# Substitutions in a minibinder against a Clostridium ribose 5-phosphate isomerase

The surface this binder covers is helical, with leucine, isoleucine, valine and tyrosine side chains set among glutamates, lysines and an arginine. It belongs to a Clostridium protein described as ribose 5-phosphate isomerase, and the sequence may represent just one domain. The binder is an 87-residue minibinder.

Target sequence: MINIEKYRVVVDVLCKYYKITNFDLLYLLKNKECKYLFLLLLKEYGCLEKDKLIDELMFSSNKSINYNLKKAEERLLINKQFRDNYVILDKTIKND

Starting binder: MKKSRKIFLEAFEEELKERLGDEYDEETAELVIKALKSIAKDETGKSFDEASEGEFRSVIQEARYLAKRFKVSEDLAKLLEKFAEIA

All structures and binding effects here are computed, not measured. Each variant is built on the best design so far, the incumbent, and compared with it.

## V72R

Introduced into the binder, V72R gives a lower predicted affinity. It replaces a small hydrophobic loop residue with a long, positively charged one. Neither the starting design nor the variant docks reliably, so there are no trustworthy contacts to explain the loss. The starting design remains the incumbent.

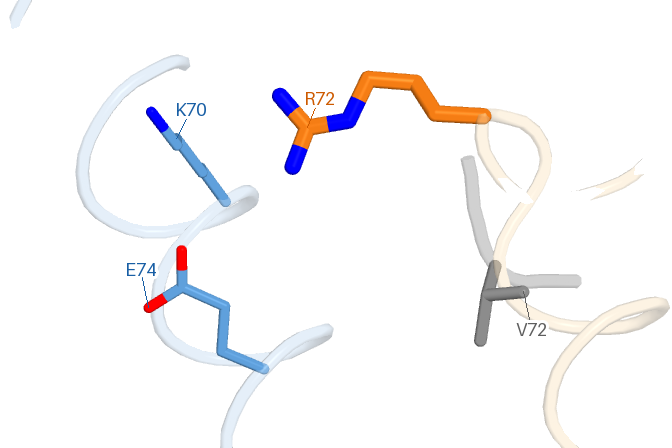
V72R near target K70 and E74, with the old binder laid onto the new pose, the old side chain gray, the new one orange and target residues blue. Here and below, any dashes link polar atoms that lie close in one sampled model; some don't hold up in repeat predictions, and the text doesn't count them.

## F70W and L76F

Against the incumbent, F70W with L76F is predicted to make a poorer binder. Both enlarge a hydrophobic side chain, in binder helices 3 and 4 respectively. The binder's placement is still uncertain, so neither substitution can be singled out, and both are dropped.

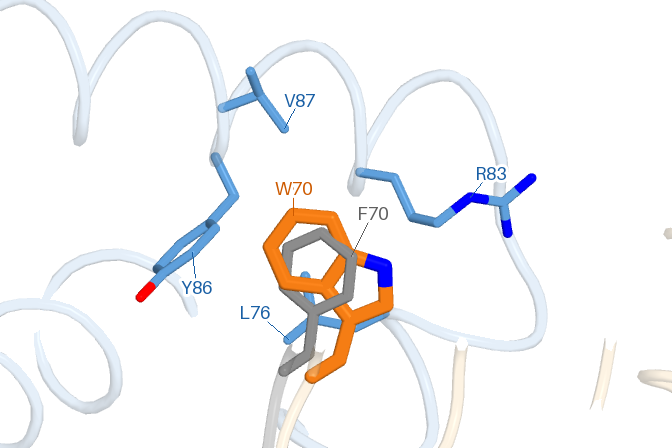
F70W with target L76, R83, Y86 and V87.

## L66I

The predicted outcome of L66I for engagement of the target is a large improvement. The binder now settles into a credible pose, with I66 in helix 3 resting against target L77 and R83.

Isoleucine is an isomer of leucine that branches closer to the backbone, so the gain presumably comes from shape. It offers a hydrophobic surface to a leucine and, plausibly, to the aliphatic stem of an arginine. Without a reliable earlier pose, we cannot see what suits L66 less well. This variant becomes the incumbent.

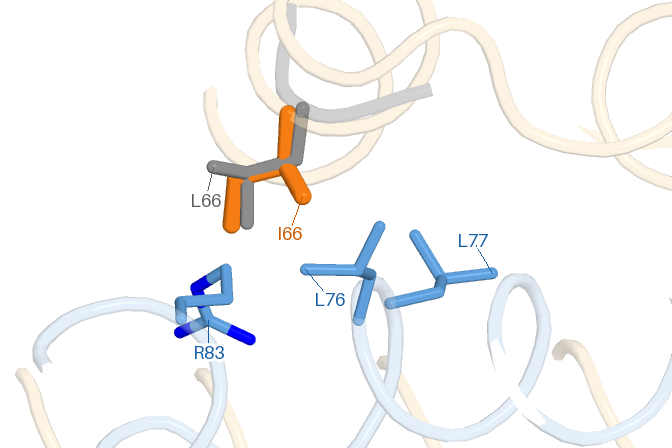
L66I with target L76, L77 and R83.

## E13A

With E13A introduced, the computed affinity holds about steady. Neither glutamate nor alanine at this helix 1 position makes a lasting contact with the target, which fits the indifference to losing a charge. The incumbent keeps E13.

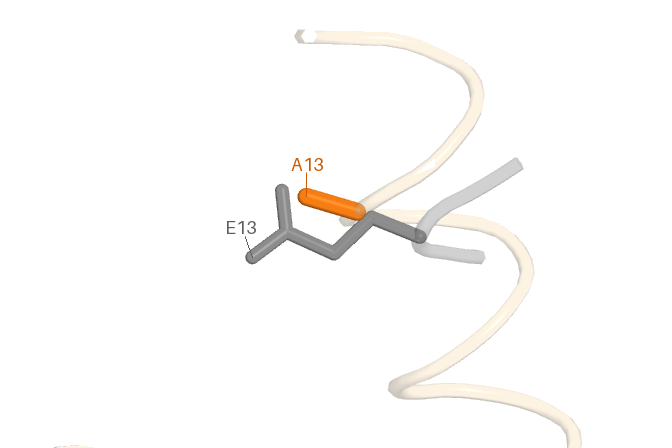
E13A, with no target residue near enough to be drawn.

## L31G, D42S and L80S

If L31G, D42S and L80S were made together, binding would probably be severely compromised. In the incumbent, binder L31 and D42 in helix 2 lie against target E74 and K80 respectively, while binder L80 in helix 4 meets target L77. The variant has no dependable pose.

All three replacements are smaller, and glycine also tends to destabilize helices. Lost packing and a looser fold are both plausible, but the blame cannot be divided. None is kept.

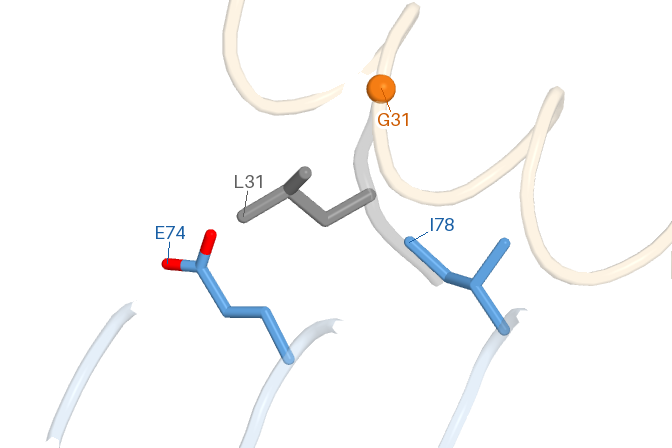
L31G near target E74 and I78, with the variant laid onto the earlier design's pose.

## F70N

Carrying F70N, the binder is predicted to interact far more weakly than the incumbent does. Binder F70 in helix 3 nestles against target L76, R83, Y86 and V87. With asparagine there, the binder no longer finds a convincing pose.

A small polar amide is a poor replacement for an aromatic ring on such a largely hydrophobic patch. Because this substitution stands alone, it is good evidence that F70 anchors the modelled interface, and the phenylalanine stays.

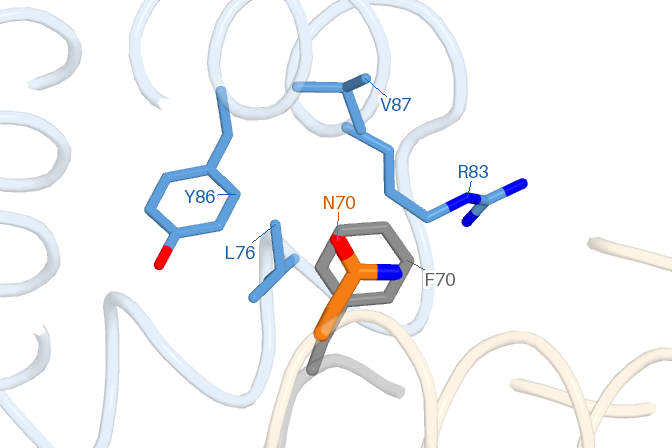
F70N with target L76, R83, Y86 and V87.

## A35G and E53K

Together, A35G and E53K give a reduced predicted affinity. Binder A35 in helix 2 sits against target L77 and I78, which glycine only grazes. Binder V72 also loses its contact with target E73. Position 53 in helix 3 has no persistent target contact with either charge.

Losing the alanine methyl group is the more obvious explanation, although an indirect effect of the charge reversal cannot be excluded. The incumbent stands.

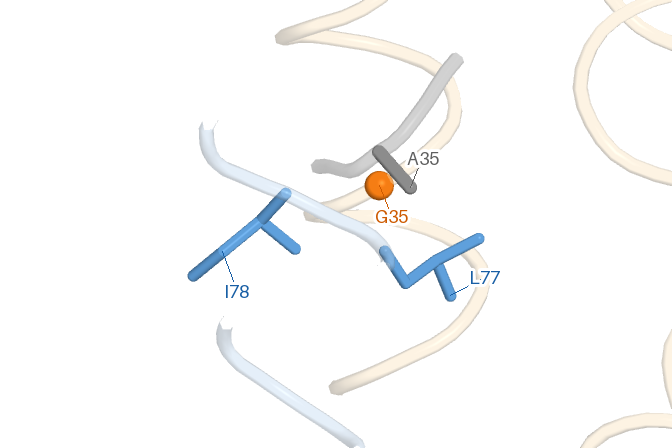
A35G with target L77 and I78.

## A35P, D42A and V72P

Compared with the incumbent, A35P, D42A and V72P are predicted to leave a much poorer binder. The original residues all touch the target: A35 at L77 and I78, D42 at K80, and V72 at E73. After the substitutions, no reliable pose remains.

Proline within helix 2 is a natural suspect, since it cannot donate the backbone hydrogen bond a helix needs. The other two changes may contribute as well, and the whole set is discarded.

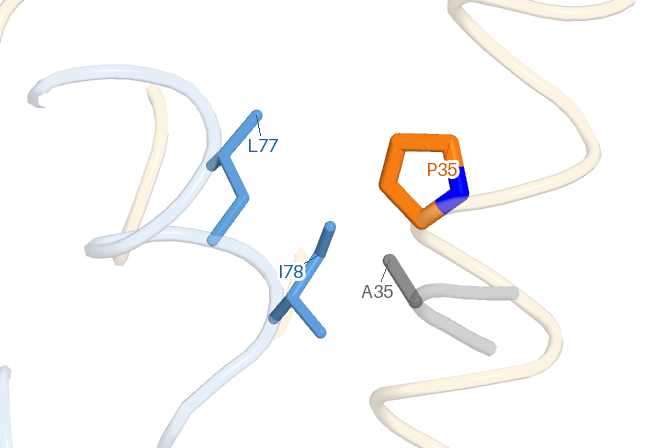
A35P with target L77 and I78.

## D42G

For engagement of the target, the computed outcome of D42G is a large loss. Binder D42 lies against target K80, whereas glycine makes no steady contact. Farther away, binder V72 again comes off target E73.

An aspartate beside a lysine is electrostatically reasonable, but the modelled contact is packing, not a salt bridge. Glycine may cost both that contact and some helix stability, with the distant loss suggesting a shifted binder. D42 is retained.

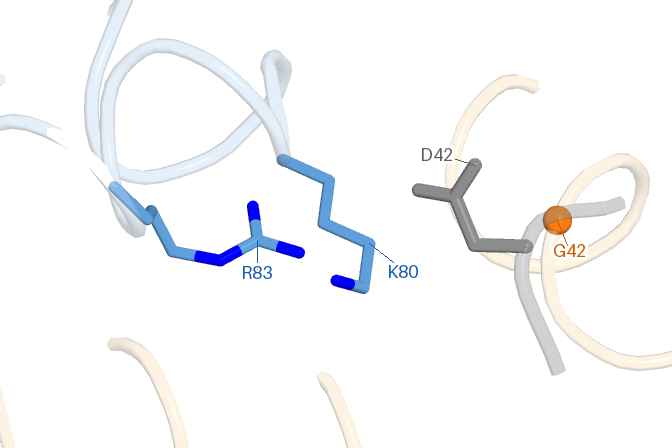
D42G with target K80 and R83.

## L31V and V72L

With L31V and V72L introduced, the predicted affinity rises sharply. Binder V31 keeps the leucine's contact with target E74 and adds I78. In the loop, where valine reaches only target E73, L72 also meets target L76 and L77.

Elsewhere, binder E27 gains a salt bridge to target K70, though it also comes near the like charge of target E74. Binder L76 loses its contact with that same E74.

A shorter side chain in one place and a longer one in another seem to seat the binder better on the hydrophobic patch. Neither is tested alone, so they share the credit and both enter the new incumbent.

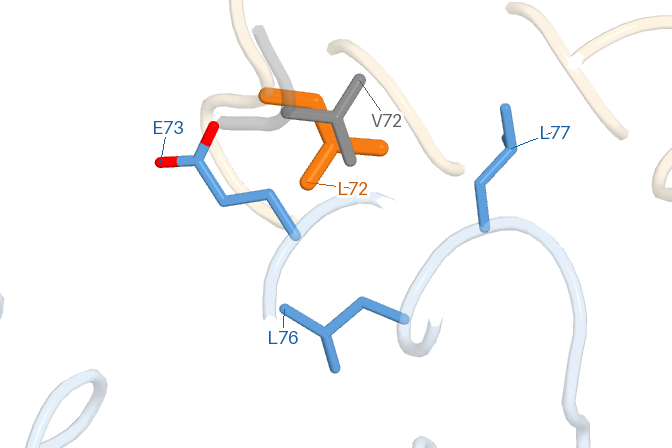
V72L with target E73, L76 and L77.

## S58A, R69F and S73A

Making S58A, R69F and S73A would probably compromise binding. Binder R69 in helix 3 forms a salt bridge with target D90, and phenylalanine trades this for a glancing touch on target V87. In the loop, binder A73 preserves the serine's backbone hydrogen bond to target E73. Position 58 in helix 3 has no stable target contact either way.

The lost ion pair is the likeliest cause, though it is not isolated. These substitutions are not carried forward.

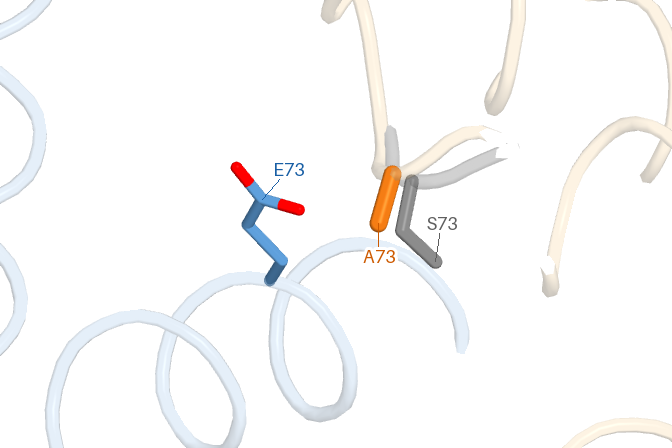
S73A with target E73.

## L76H

Carrying L76H, the binder forms a weaker predicted interaction than the incumbent. Binder L76 in helix 4 only brushes target L77, and histidine actually packs against it more fully, so the contacts alone do not explain the loss. A polar ring may be costly to bury beside a leucine, or may suit the binder's own core less well. The leucine stays.

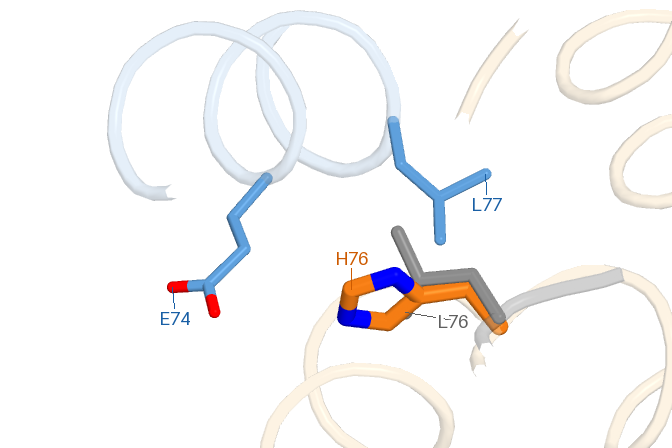
Binder L76H with target E74 and L77.

## F56Q, S58A and S73P

Introduced as a group, F56Q, S58A and S73P improve the predicted affinity. Positions 56 and 58 in helix 3 make no sustained target contact before or after. Binder P73 packs against target E73, replacing the serine's backbone hydrogen bond to that residue.

Proline may stiffen the loop in a useful shape next to L72. However, the other two substitutions could act through the binder's fold, and S58A has now appeared in both a loss and a gain. All three pass into the new incumbent without individual credit.

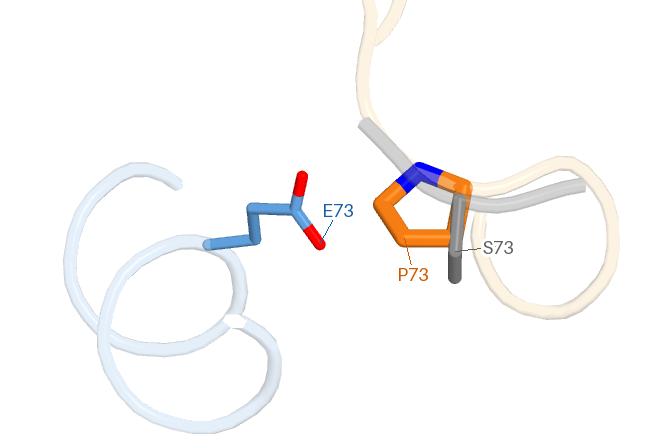
S73P with target E73.

## A35V

Relative to the incumbent, A35V is predicted to make a far poorer binder. Valine still contacts target L77 and I78, as alanine does, but binder D42 comes away from target K80 and binder L80 from target L77.

The extra bulk probably props the surfaces apart. Taken with the glycine-containing variant, this suggests a space that fits about one methyl group. A35 is kept.

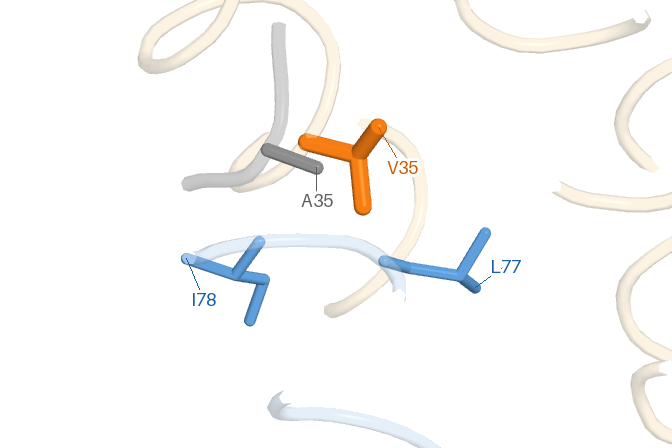
A35V with target L77 and I78.

## K34R, A35L and A67Q

The modelled result of K34R, A35L and A67Q is a large loss of engagement. In the incumbent, binder K34 in helix 2 leans on target I78, A35 meets target L77 and I78, and A67 in helix 3 lightly touches target L77. The variant cannot be placed with confidence.

Every replacement is larger. Crowding at position 35 would agree with the valine result, but the other two may add to the damage. The incumbent is unchanged.

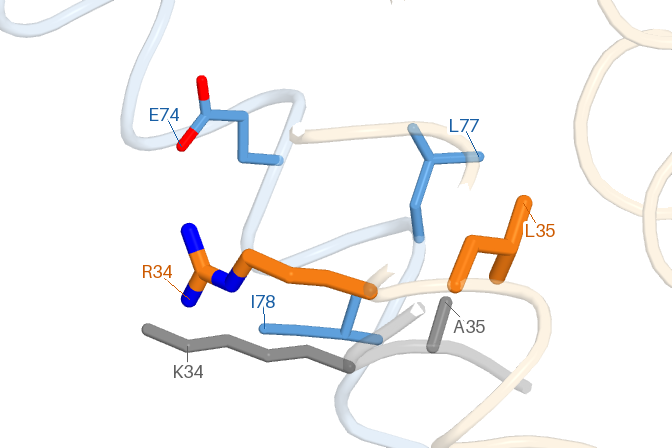
A35L and K34R with target E74, L77 and I78.

## K71P

With K71P in the binder's loop, the computed affinity falls. The lysine's salt bridge to target E44 gives way to proline packing against target L76 and Y86, and binder L76 gains contact with target E74. Meanwhile, binder E27 loses its salt bridge to target K70, and binder L72 loses target E73 and L76.

The new packing apparently fails to repay the lost ion pairs and the disturbance to L72. The lysine remains.

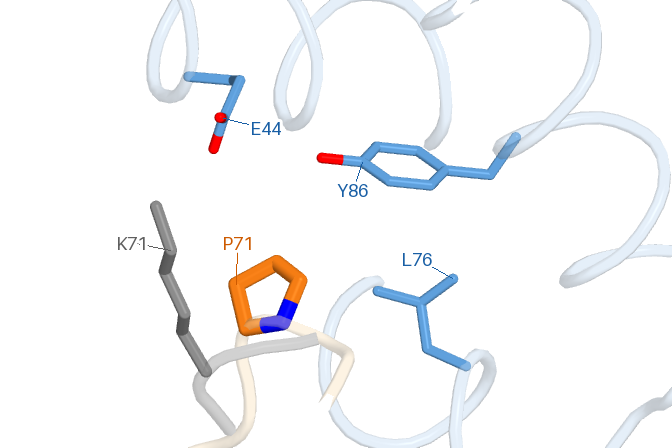
Binder K71P with target E44, L76 and Y86.

## The final design and what the target wants

The best design carries L31V, F56Q, S58A, L66I, V72L and S73P. It has a confidently modelled interface and is predicted to bind far better than the starting design.

Final binder: MKKSRKIFLEAFEEELKERLGDEYDEETAEVVIKALKSIAKDETGKSFDEASEGEQRAVIQEARYIAKRFKLPEDLAKLLEKFAEIA

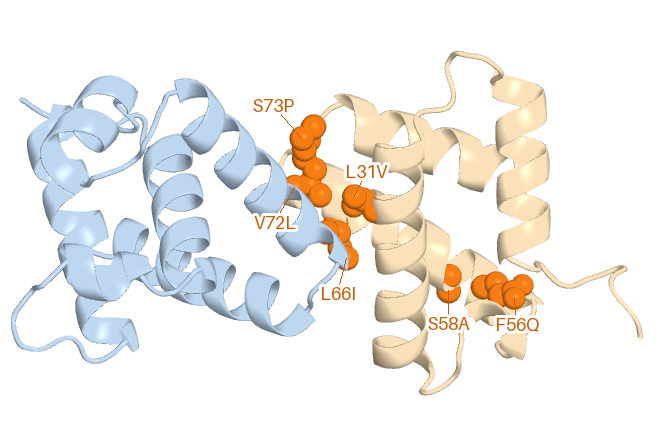
The whole final complex, with the target pale blue, the binder pale orange and side chains that differ from the start shown as orange spheres.

The predictions favor closely fitted hydrophobic coverage of target L76, L77 and I78, extending to R83, Y86 and V87. On the binder, that means phenylalanine at 70, isoleucine at 66 and alanine at 35, each supported by a single substitution. Valine at 31 and leucine at 72 are favored as a pair, and proline at 73 only as part of a group. Binder L76 and L80 complete the packing around target L77, while binder K34 and S38 rest on target I78, the serine also hydrogen bonding to its backbone.

Around that patch, the models favor keeping binder D42 against target K80, binder K71 paired with target E44, and binder E27 paired with target K70. Binder R69 also seems worth keeping, although its earlier salt bridge to target D90 is not among the final design's contacts.

The predictions argue against extra bulk at binder position 35, glycine or proline along the contacting face of helix 2, asparagine at 70, histidine at 76 and proline at 71. They also discourage judging a substitution by its own contacts alone, since a side chain can keep or gain packing while other parts of the binder lose theirs.